The target was the alkyl hydroperoxide reductase/thiol specific antioxidant/Mal allergen protein from Mucilaginibacter.

Target sequence: MSSKTKYRYFNSLEIILENDFVFKLFKPLIPVKAGNIIPDLAFSKDFGRWQQYTNGAESRGLIPFTKLKSKPIVLAFYSQHWGQLGIDQLVRLNELQHEVKAAGANLIVISPQKESFLNKLAWEYNFTLTFYFDLQNEVARQFRVYHEDSPVWNLFSGVDENVPLLASYVVNPSKHVVYQHIDYNLSGTFSSQEILRAVYEAAHYTGDRKSA

Starting minibinder sequence: MSREDMKAILNFLLNMLLSMQASGEDVDEDTIEEMARQFIKAYKRAHGEDVDDDVIEDEVEQLSDAAEKFLENR

The predicted pose of the binder on its target:
């Protein structure tokens, strides 16, 4: 007796004929896109509780938001409730981050999970990513990749709570979005080449800070 | 996959398609089918089930057809 025998196929005609499908309309998510100025971010000056493993030893640091404003930023949203799809994106980001940093940008992963969960995850996968702990989805809501009236995700994760969409952004030092990828179809893919191109262009943006 | 789960996936798929339309994205039959495929795969991965395209094709067709009919009759 296998798990396959407990699964029942259905068809669109059966849904229609039973007349018990009740569509629940959510307010459409209209995520922040390229060309937008990012919302005023509620990053505290204690921003950037982050986890990094080096040769089996962890390290932590605070990254003040003021240090982030002088460089382009790659922002990526993650939640454990995306399962392997989310993990695959983190793996790609972890591989990409060294080129992002070499091109002069910061890379921050924004997640509603607790530090203890993300620490275990980073240890398991040997991630050296920087996480921002968005425990109340405040940043995700401001990017409009999350709303409390969004679809319930328990089908993909086993929990009955809403989670942010998988999304990646490049933001220049003047707070303009110059690239986005919104994973509407849960494909788990973004173009590393497009991110790196956007980072390079953002680093050459006319917001030169030689002054003053 | 339970019947209630498939109805919930359909509800989520429809909301995402409407969000894409509201954002100015093109939504055609190929887009609907590809999104239906990915949502079925996401569900099956989360439940430890087989995600091979040959195995899931009937579910993908049923979900995409239901979404198309809903959008046409809306």
């Amino acid at each position: 007796m296998s798990s396959k025998t407990k699964y029942r196929y259905f068809n669109s005609l059966e849904i229609i004929l039973e007349n018990d499908f009740v569509f629940k309309l959510f307010k459409p998510l209209i995520p922040v896109k390229a060309g937008n100025i990012i919302p005023d971010l509620a990053f505290s000056k204690d921003f950037g509780r982050w986890q990094q493993y080096t040769n089996g030893a962890e390290s932590r640091g605070l990254i003040p938001f003021t240090k982030l404003k002088s460089k382009p930023i790659v922002l990526a949203f993650y939640s454990q409730h995306w399962g392997q799809l989310g993990i695959d994106q983190l793996v790609r980001l972890n591989e990409l981050q060294h080129e992002v940093k070499a091109a002069g940008a910061n890379l921050i992963v924004i997640s509603p999970q607790k530090e203890s969960f993300l620490n275990k995850l980073a240890w398991e996968y040997n991630f050296t990513l920087t996480f921002y702990f968005d425990l109340q989805n405040e940043v995700a809501r401001q990017f409009r990749v999350y709303h409390e009236d969004s679809p319930v995700w328990n089908l993909f994760s086993g929990v009955d709570e809403n989670v942010p969409l998988l999304a990646s952004y490049v933001v220049n030092p003047s707070k303009h979005v110059v690239y986005q990828h919104i994973d509407y179809n849960l494909s788990g893919t973004f173009s590393s080449q497009e991110i790196l191109r956007a980072v390079y262009e953002a680093a050459h943006y006319t917001g030169d800070r030689k002054s003053a | 996959m339970s019947r209630e789960d498939m109805k919930a996936i359909l509800n989520f798929l429809l909301n995402m398609l409407l969000s894409m339309q509201a954002s100015g994205e093109d939504v055609d039959e190929d887009t609907i089918e590809e999104m239906a495929r990915q949502f079925i795969k996401a569900y099956k991965r989360a439940h430890g089930e087989d995600v091979d395209d040959d195995v899931i094709e009937d579910e993908v067709e049923q979900l995409s057809d239901a979404a198309e009919k809903f959008l046409e009759n809306r």

All structures and binding outcomes below came from computational prediction, and none was measured.

The first candidate evaluated was Ser23Gln+Ala66Lys, which was predicted to bind more weakly than the starting design. In binder helix 1, Ser23 had formed a hydrogen bond through its backbone to target Lys33. The longer glutamine instead lay against target Ile30 and Pro31 and bonded to the Pro31 backbone. Position 66, in helix 3, made no persistent contact before or after, so position 23 was the likelier cause. The starting design remained the incumbent.

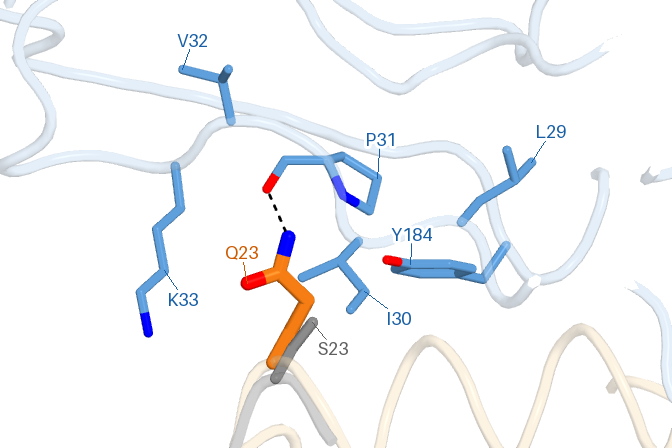
Ser23Gln near target Ile30, Pro31 and Lys33, with the old side chain in gray, the new one in orange and target residues in blue. Throughout, dashed lines are the polar contacts of just the one model drawn; the text goes by what most predictions agree on, which may be fewer bonds.

Benchmarked against the incumbent, Ala8Val+Leu18Met+Phe39Pro+Ala42Glu ranked about equally for predicted binding. In helix 1, Val8 only grazed target Leu155, and Met18 moved from target Phe23 to Leu25. In helix 2, Pro39 kept the contact with target Leu186 and added Leu155, while Glu42 stayed against target Phe156. The binder shifted and lost its salt bridges to target Asp20, which new hydrophobic contacts from binder Phe12 may have offset. Nothing was carried forward.

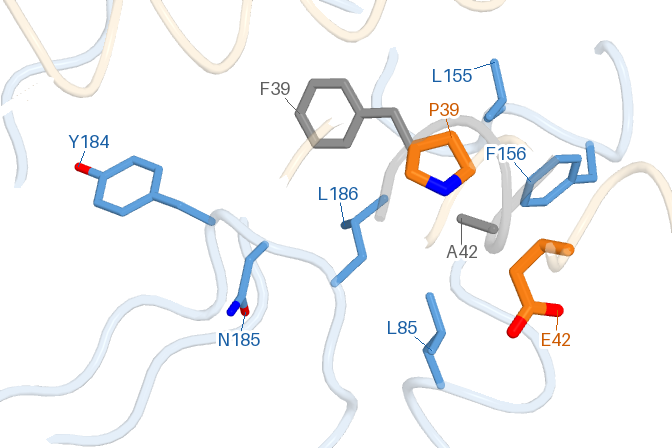
Phe39Pro and Ala42Glu near target Leu155, Phe156 and Leu186.

Applied to the incumbent, Ala8Asp+Gln38Asn was predicted to be strongly beneficial, and this candidate became the incumbent. Gln38, in helix 2, had simply rested against target Asn185, whereas the shorter asparagine formed a hydrogen bond to that residue's backbone. Asp8 only brushed target Trp153 and Leu155, where alanine had sat against Leu155. The new bond plausibly anchored helix 2 to the target loop, although neither substitution was tested alone.

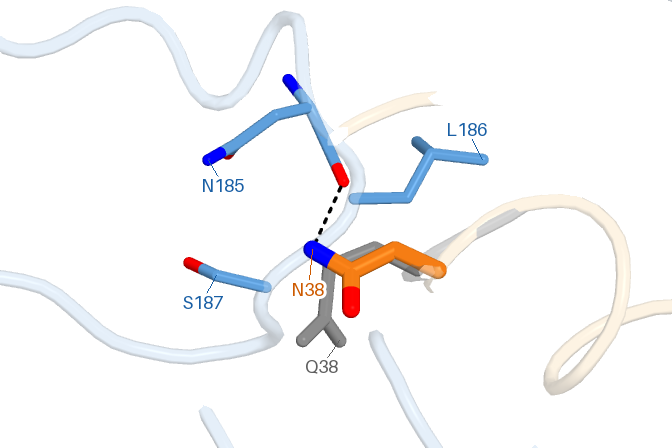
Gln38Asn beside target Asn185, Leu186 and Ser187.

With Phe70Ile introduced, predicted affinity held steady, and the incumbent was retained. This helix 3 side chain exchanged a contact with target Phe23 for one with Phe21. One hydrophobic contact replaced another, suggesting that the position did not require an aromatic ring.

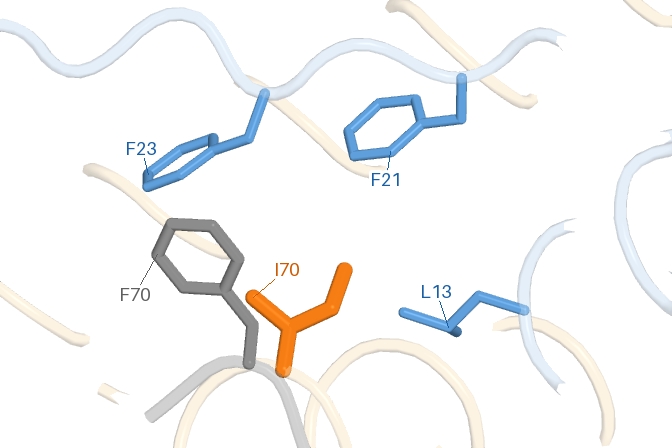
Phe70Ile near target Leu13, Phe21 and Phe23.

With Leu10Met+Asn11Ser+Glu61Asp+Phe70Arg included, the binder was predicted to track the incumbent closely, and the set was not adopted. Met10 lost the contact with target Phe21, and Asp61 lost that with target Lys4. The short Ser11 gave up target Phe21, Phe23 and a hydrogen bond to the Lys24 backbone, only skimming Phe26. In the repositioned complex, Arg70 still met target Phe23 and bonded to the backbones of Ile16 and Glu18, which may have compensated.

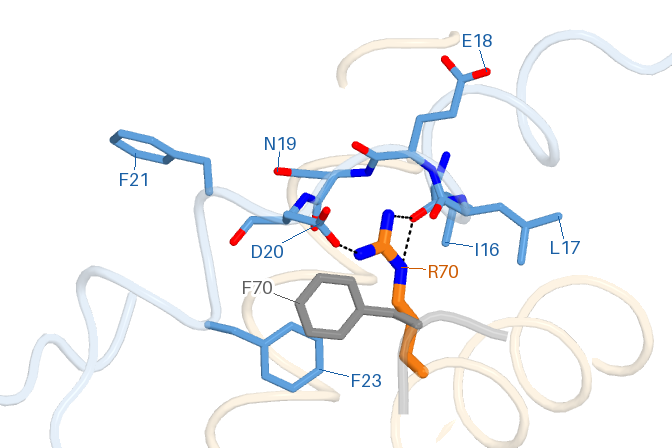
Phe70Arg near target Ile16, Glu18 and Phe23.

Once Lys7Gln was introduced, binding was expected to increase, and the candidate became the incumbent. Lys7, in helix 1, had lain against target Leu17, Asp20 and Phe21. Glutamine kept Phe21, added Val22 and formed a hydrogen bond to the Val22 backbone. The binder also moved, bringing its Met6 onto target Phe21. A neutral amide, able to donate and accept hydrogen bonds, appeared to suit this exposed backbone among hydrophobic side chains.

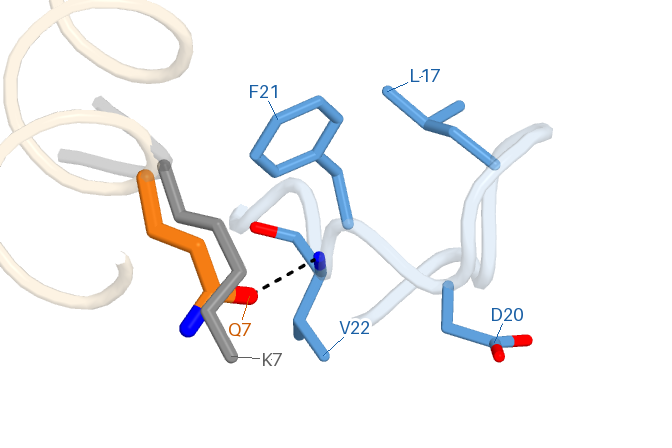
Lys7Gln near target Asp20, Phe21 and Val22.

Gln7Phe+Ser23Asp was evaluated next and was predicted to bind far more weakly than the incumbent, which was kept. Phe7 contacted target Phe10, Asp20 and Phe21, but its ring could not reproduce the hydrogen bond to Val22. Asp23 gained a salt bridge to target Lys33 and a hydrogen bond to Tyr184. However, the binder shifted and its Phe12 left target Trp82 and Leu186, losses that probably outweighed the new polar contacts.

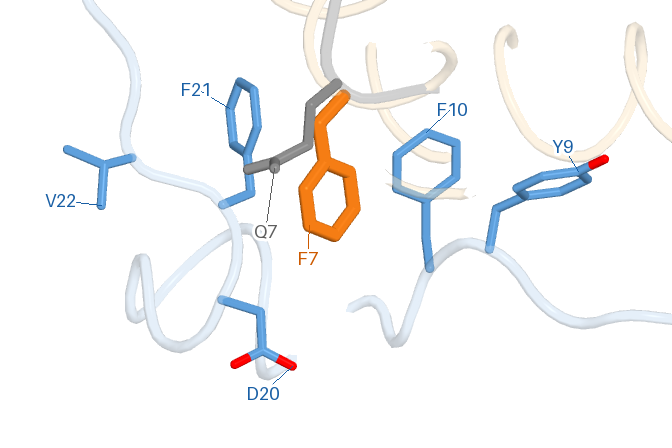
Gln7Phe near target Phe10, Asp20, Phe21 and Val22.

Against the incumbent, Met35Tyr ranked far lower for predicted binding and was discarded. Met35, in helix 2, had fitted against target Tyr184 and Asn185, but tyrosine retained only Asn185. The rigid ring apparently could not occupy the space used by the flexible methionine. The effect extended across the interface, as binder Phe12 lost target Trp82 and binder Gln7 bonded to target Asp20 instead of the Val22 backbone.

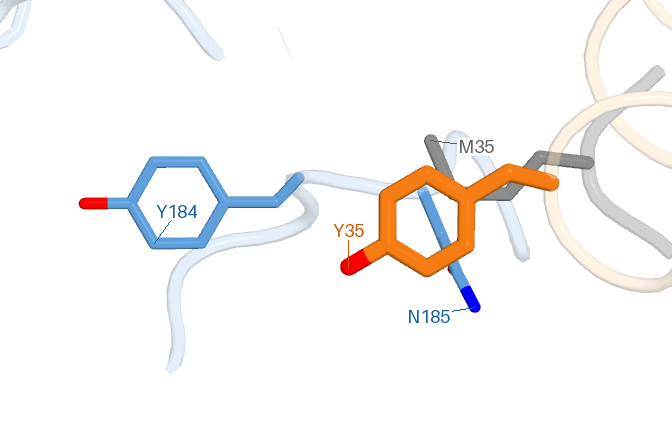
Met35Tyr beside target Tyr184 and Asn185.

Ala22Glu+Ala42Asp was predicted to be detrimental to binding and was not kept. In helix 1, Glu22 contacted target Pro28 where alanine had met Ile30. Asp42 remained against target Phe156, and binder Gln7 again lost its bond to target Val22. Both substitutions placed carboxylates beside nonpolar groups, but glutamate at position 42 had been tolerated in an earlier combination, so charge there was not a sufficient explanation.

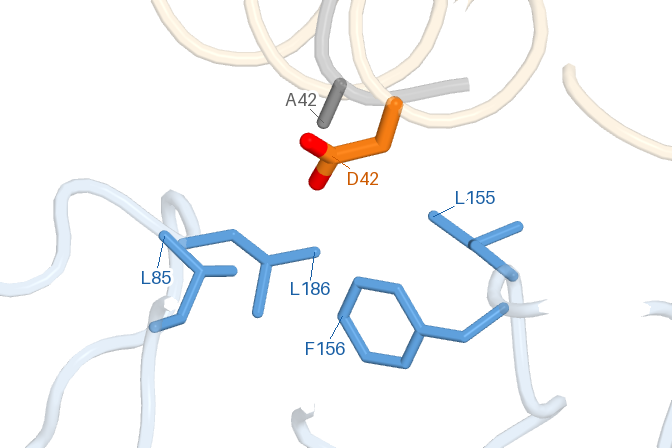
Ala42Asp near target Leu155, Phe156 and Leu186.

With Leu18Phe+Ser23Phe introduced, predicted affinity fell, and the incumbent stood. Phe18 added target Leu25 to the existing contact with target Phe23. The new ring at binder position 23 spread over target Pro31, Lys33, Gln180 and Tyr184, but the backbone hydrogen bond to Lys33 disappeared. The added bulk seemed to displace the binder, whose Gln7 and Phe12 lost their respective contacts with target Val22 and Trp82.

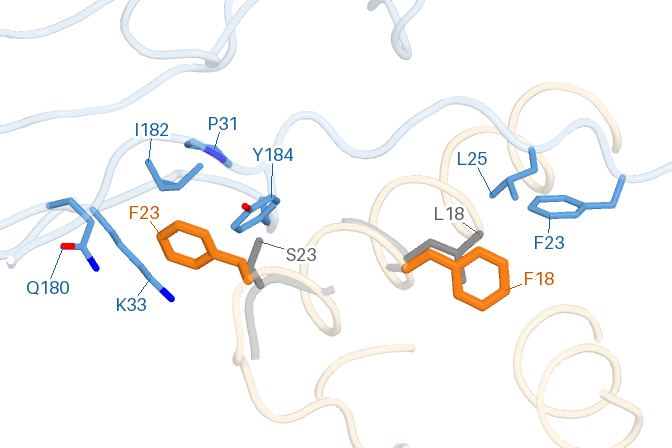
Ser23Phe and Leu18Phe near target Phe23, Leu25, Pro31, Lys33 and Tyr184.

Carrying Leu10Trp+Phe12Met+Phe39Ala+Ala42Ile, the binder was predicted to underperform the incumbent by a wide margin, and the set was dropped. Phe12, in helix 1, had nestled among target Trp82, Val152, Leu155 and Leu186, whereas methionine reached only Phe156 and Leu186. Ala39 lost target Asn185 and scarcely reached Leu186. Ile42 added target Leu85 and Leu186, and Trp10 exchanged target Leu17 for Ile16. Removing two rings probably left this hydrophobic patch underfilled, though no single substitution could be blamed.

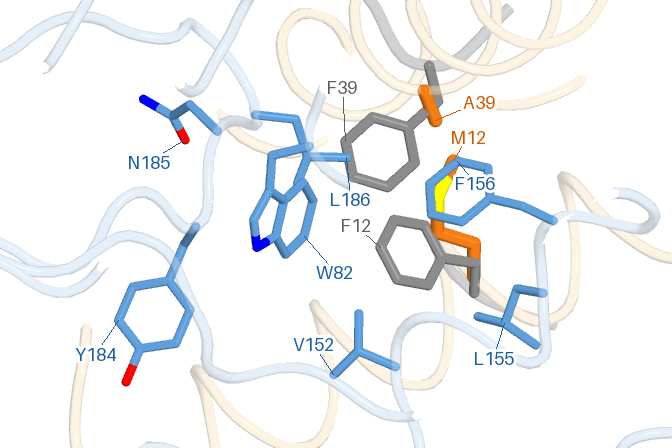
Phe12Met and Phe39Ala near target Trp82, Val152, Leu155, Phe156 and Leu186.

Once Leu14Ile+Ser19Tyr was considered, binding was expected to stay level with the incumbent, which was retained. Ile14 preserved the contact with target Phe23. Tyr19, also in helix 1, gave up the serine's hydrogen bond to the target Leu29 backbone, but lay along Pro28 and Leu29 and bonded to the backbones of Ser150 and Pro151. These gains may have balanced that loss and the loss of the bond between binder Gln7 and target Val22.

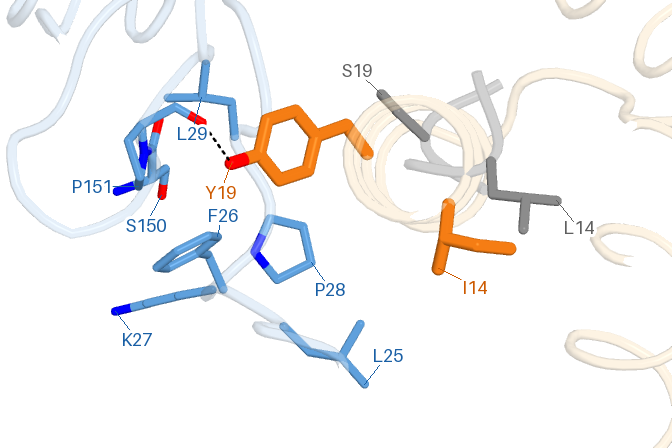
Ser19Tyr and Leu14Ile near target Leu25, Pro28, Leu29, Ser150 and Pro151.

On evaluation, Ile9Val+Leu14Ala+Glu25Asp+Gln62Glu was predicted to bind about as strongly as the incumbent and was not adopted. Positions 9 and 62 remained in marginal contact with target Leu155 and Phe21, respectively. Even alanine at position 14 still reached target Phe23, suggesting that little bulk was needed there. In the binder loop after helix 1, Asp25 traded a contact with target Tyr184 for a salt bridge to Lys33.

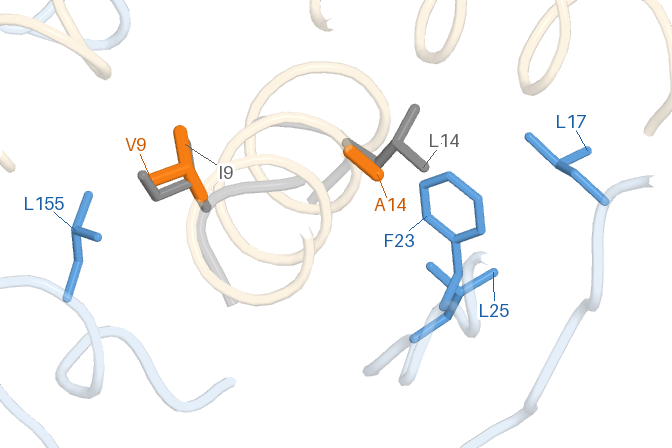
Leu14Ala and Ile9Val near target Phe23, Leu25 and Leu155.

Benchmarked against the incumbent, Arg3Asn+Ala22Gly ranked far lower for predicted binding and was discarded. Arg3 had bonded to the target Asn19 backbone and leaned on Phe21, while the shorter asparagine only grazed Ile16. Gly22 lost target Ile30, and glycine may also have loosened helix 1. The binder moved, again separating its Gln7 from the target Val22 backbone and its Phe12 from target Trp82.

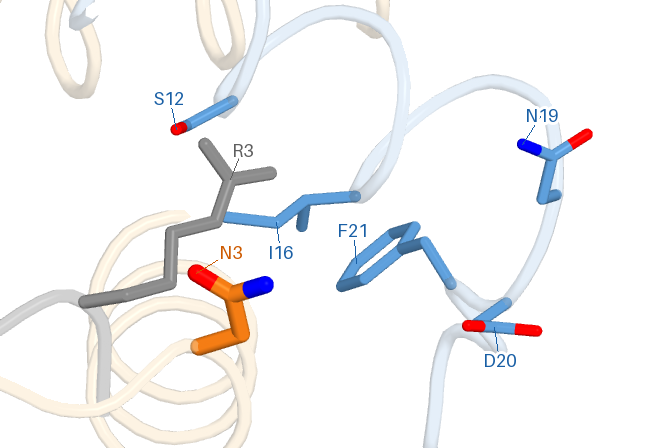
Arg3Asn near target Ile16, Asn19 and Phe21.

Applied to the incumbent, Arg3Lys+Leu14Val+Ser19Asn+Gln62Ile was predicted to be beneficial, and this candidate became the incumbent. Lys3 settled against target Ile16, giving up the arginine's contacts, and Val14 kept target Phe23. Binder Asn19 preserved the hydrogen bond to the target Leu29 backbone while also resting against that residue. In helix 3, Ile62 met target Leu13 and Leu17, where glutamine had only brushed Phe21. The binder's new placement also let its Ser23 bond to target Tyr184. The hydrophobic match at position 62 was a plausible contributor, but it was not isolated.

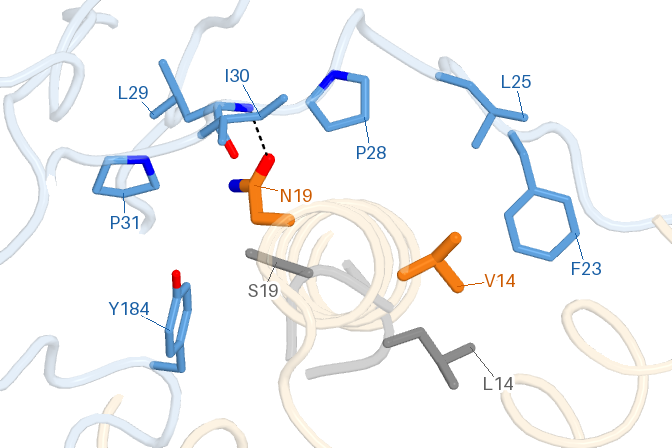
Ser19Asn and Leu14Val near target Phe23, Leu25 and Leu29.

With His47Arg+Glu68Arg introduced, predicted affinity was essentially unchanged, and neither substitution was kept. His47, in helix 2, had made only glancing contact with target Leu155, and arginine made none that persisted. Position 68, in helix 3, stayed clear of the target, so the added positive charge had no evident partner.

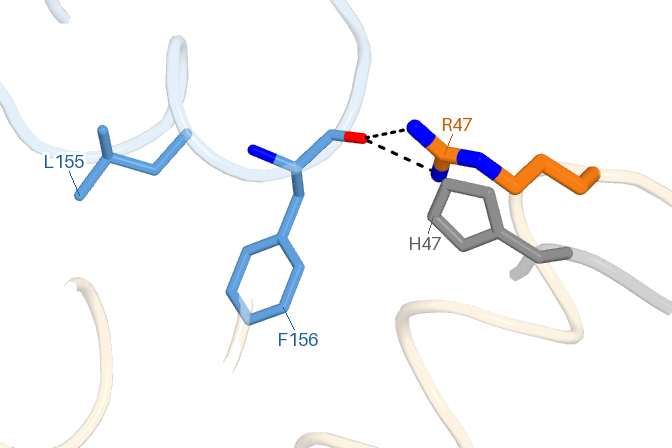
His47Arg near target Leu155 and Phe156.

With Arg45Glu included, the binder was predicted to match the incumbent closely, and the incumbent remained. Neither side chain at this helix 2 position made a lasting contact with the target, which probably explained why the charge reversal mattered so little.

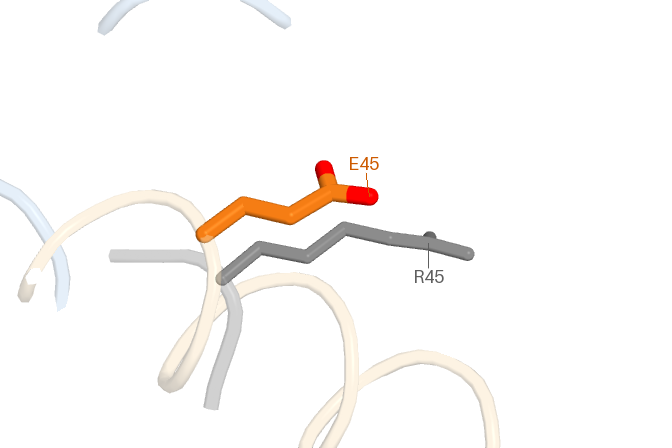
Arg45Glu, with no target residue close enough to be drawn.

The best design overall carried Arg3Lys+Lys7Gln+Ala8Asp+Leu14Val+Ser19Asn+Gln38Asn+Gln62Ile. It was predicted to bind far better than the starting design, and its interface was modelled with confidence.

Final sequence: MSKEDMQDILNFLVNMLLNMQASGEDVDEDTIEEMARNFIKAYKRAHGEDVDDDVIEDEVEILSDAAEKFLENR

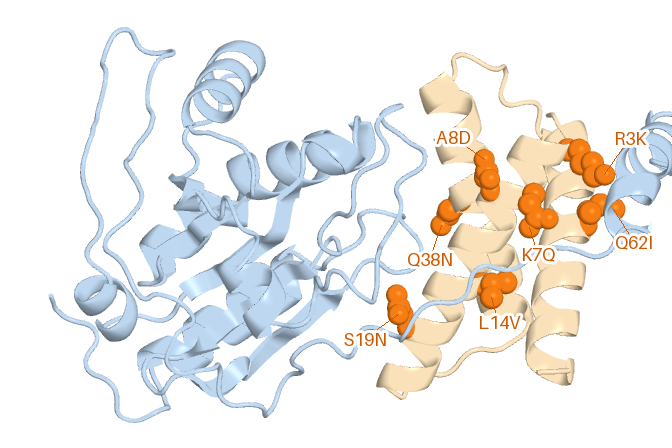
The final complex, with the target in pale blue, the binder in pale orange and the side chains that differ from the start as orange spheres.

Overall, the predictions favored hydrophobic coverage of the target combined with neutral amides bonding to its loop backbones. Binder Phe12 supplied an aromatic ring among target Trp82, Val152, Trp153, Leu155, Phe156 and Leu186, with binder Phe39 alongside. Flexible methionines at binder positions 16, 20 and 35 covered target Tyr184. Binder Leu10, Val14, Ile62 and Phe70 covered the patch formed by target Leu13, Leu17, Phe21 and Phe23, although positions 14 and 70 tolerated variation. The amides were binder Gln7, bonded to target Val22; Asn15, to target Lys24 and Phe26; Asn19, to target Leu29; and Asn38, to target Asn185.

The predictions argued most directly against tyrosine at binder position 35. They also favored keeping Phe12, Ala22 and Ser23, since every candidate that replaced one of these ranked lower, though always with other substitutions present. New salt bridges and charge changes away from the interface brought no evident predicted gain. Additional contacts were generally unhelpful when they came with a shift that drew binder Phe12 away from target Trp82.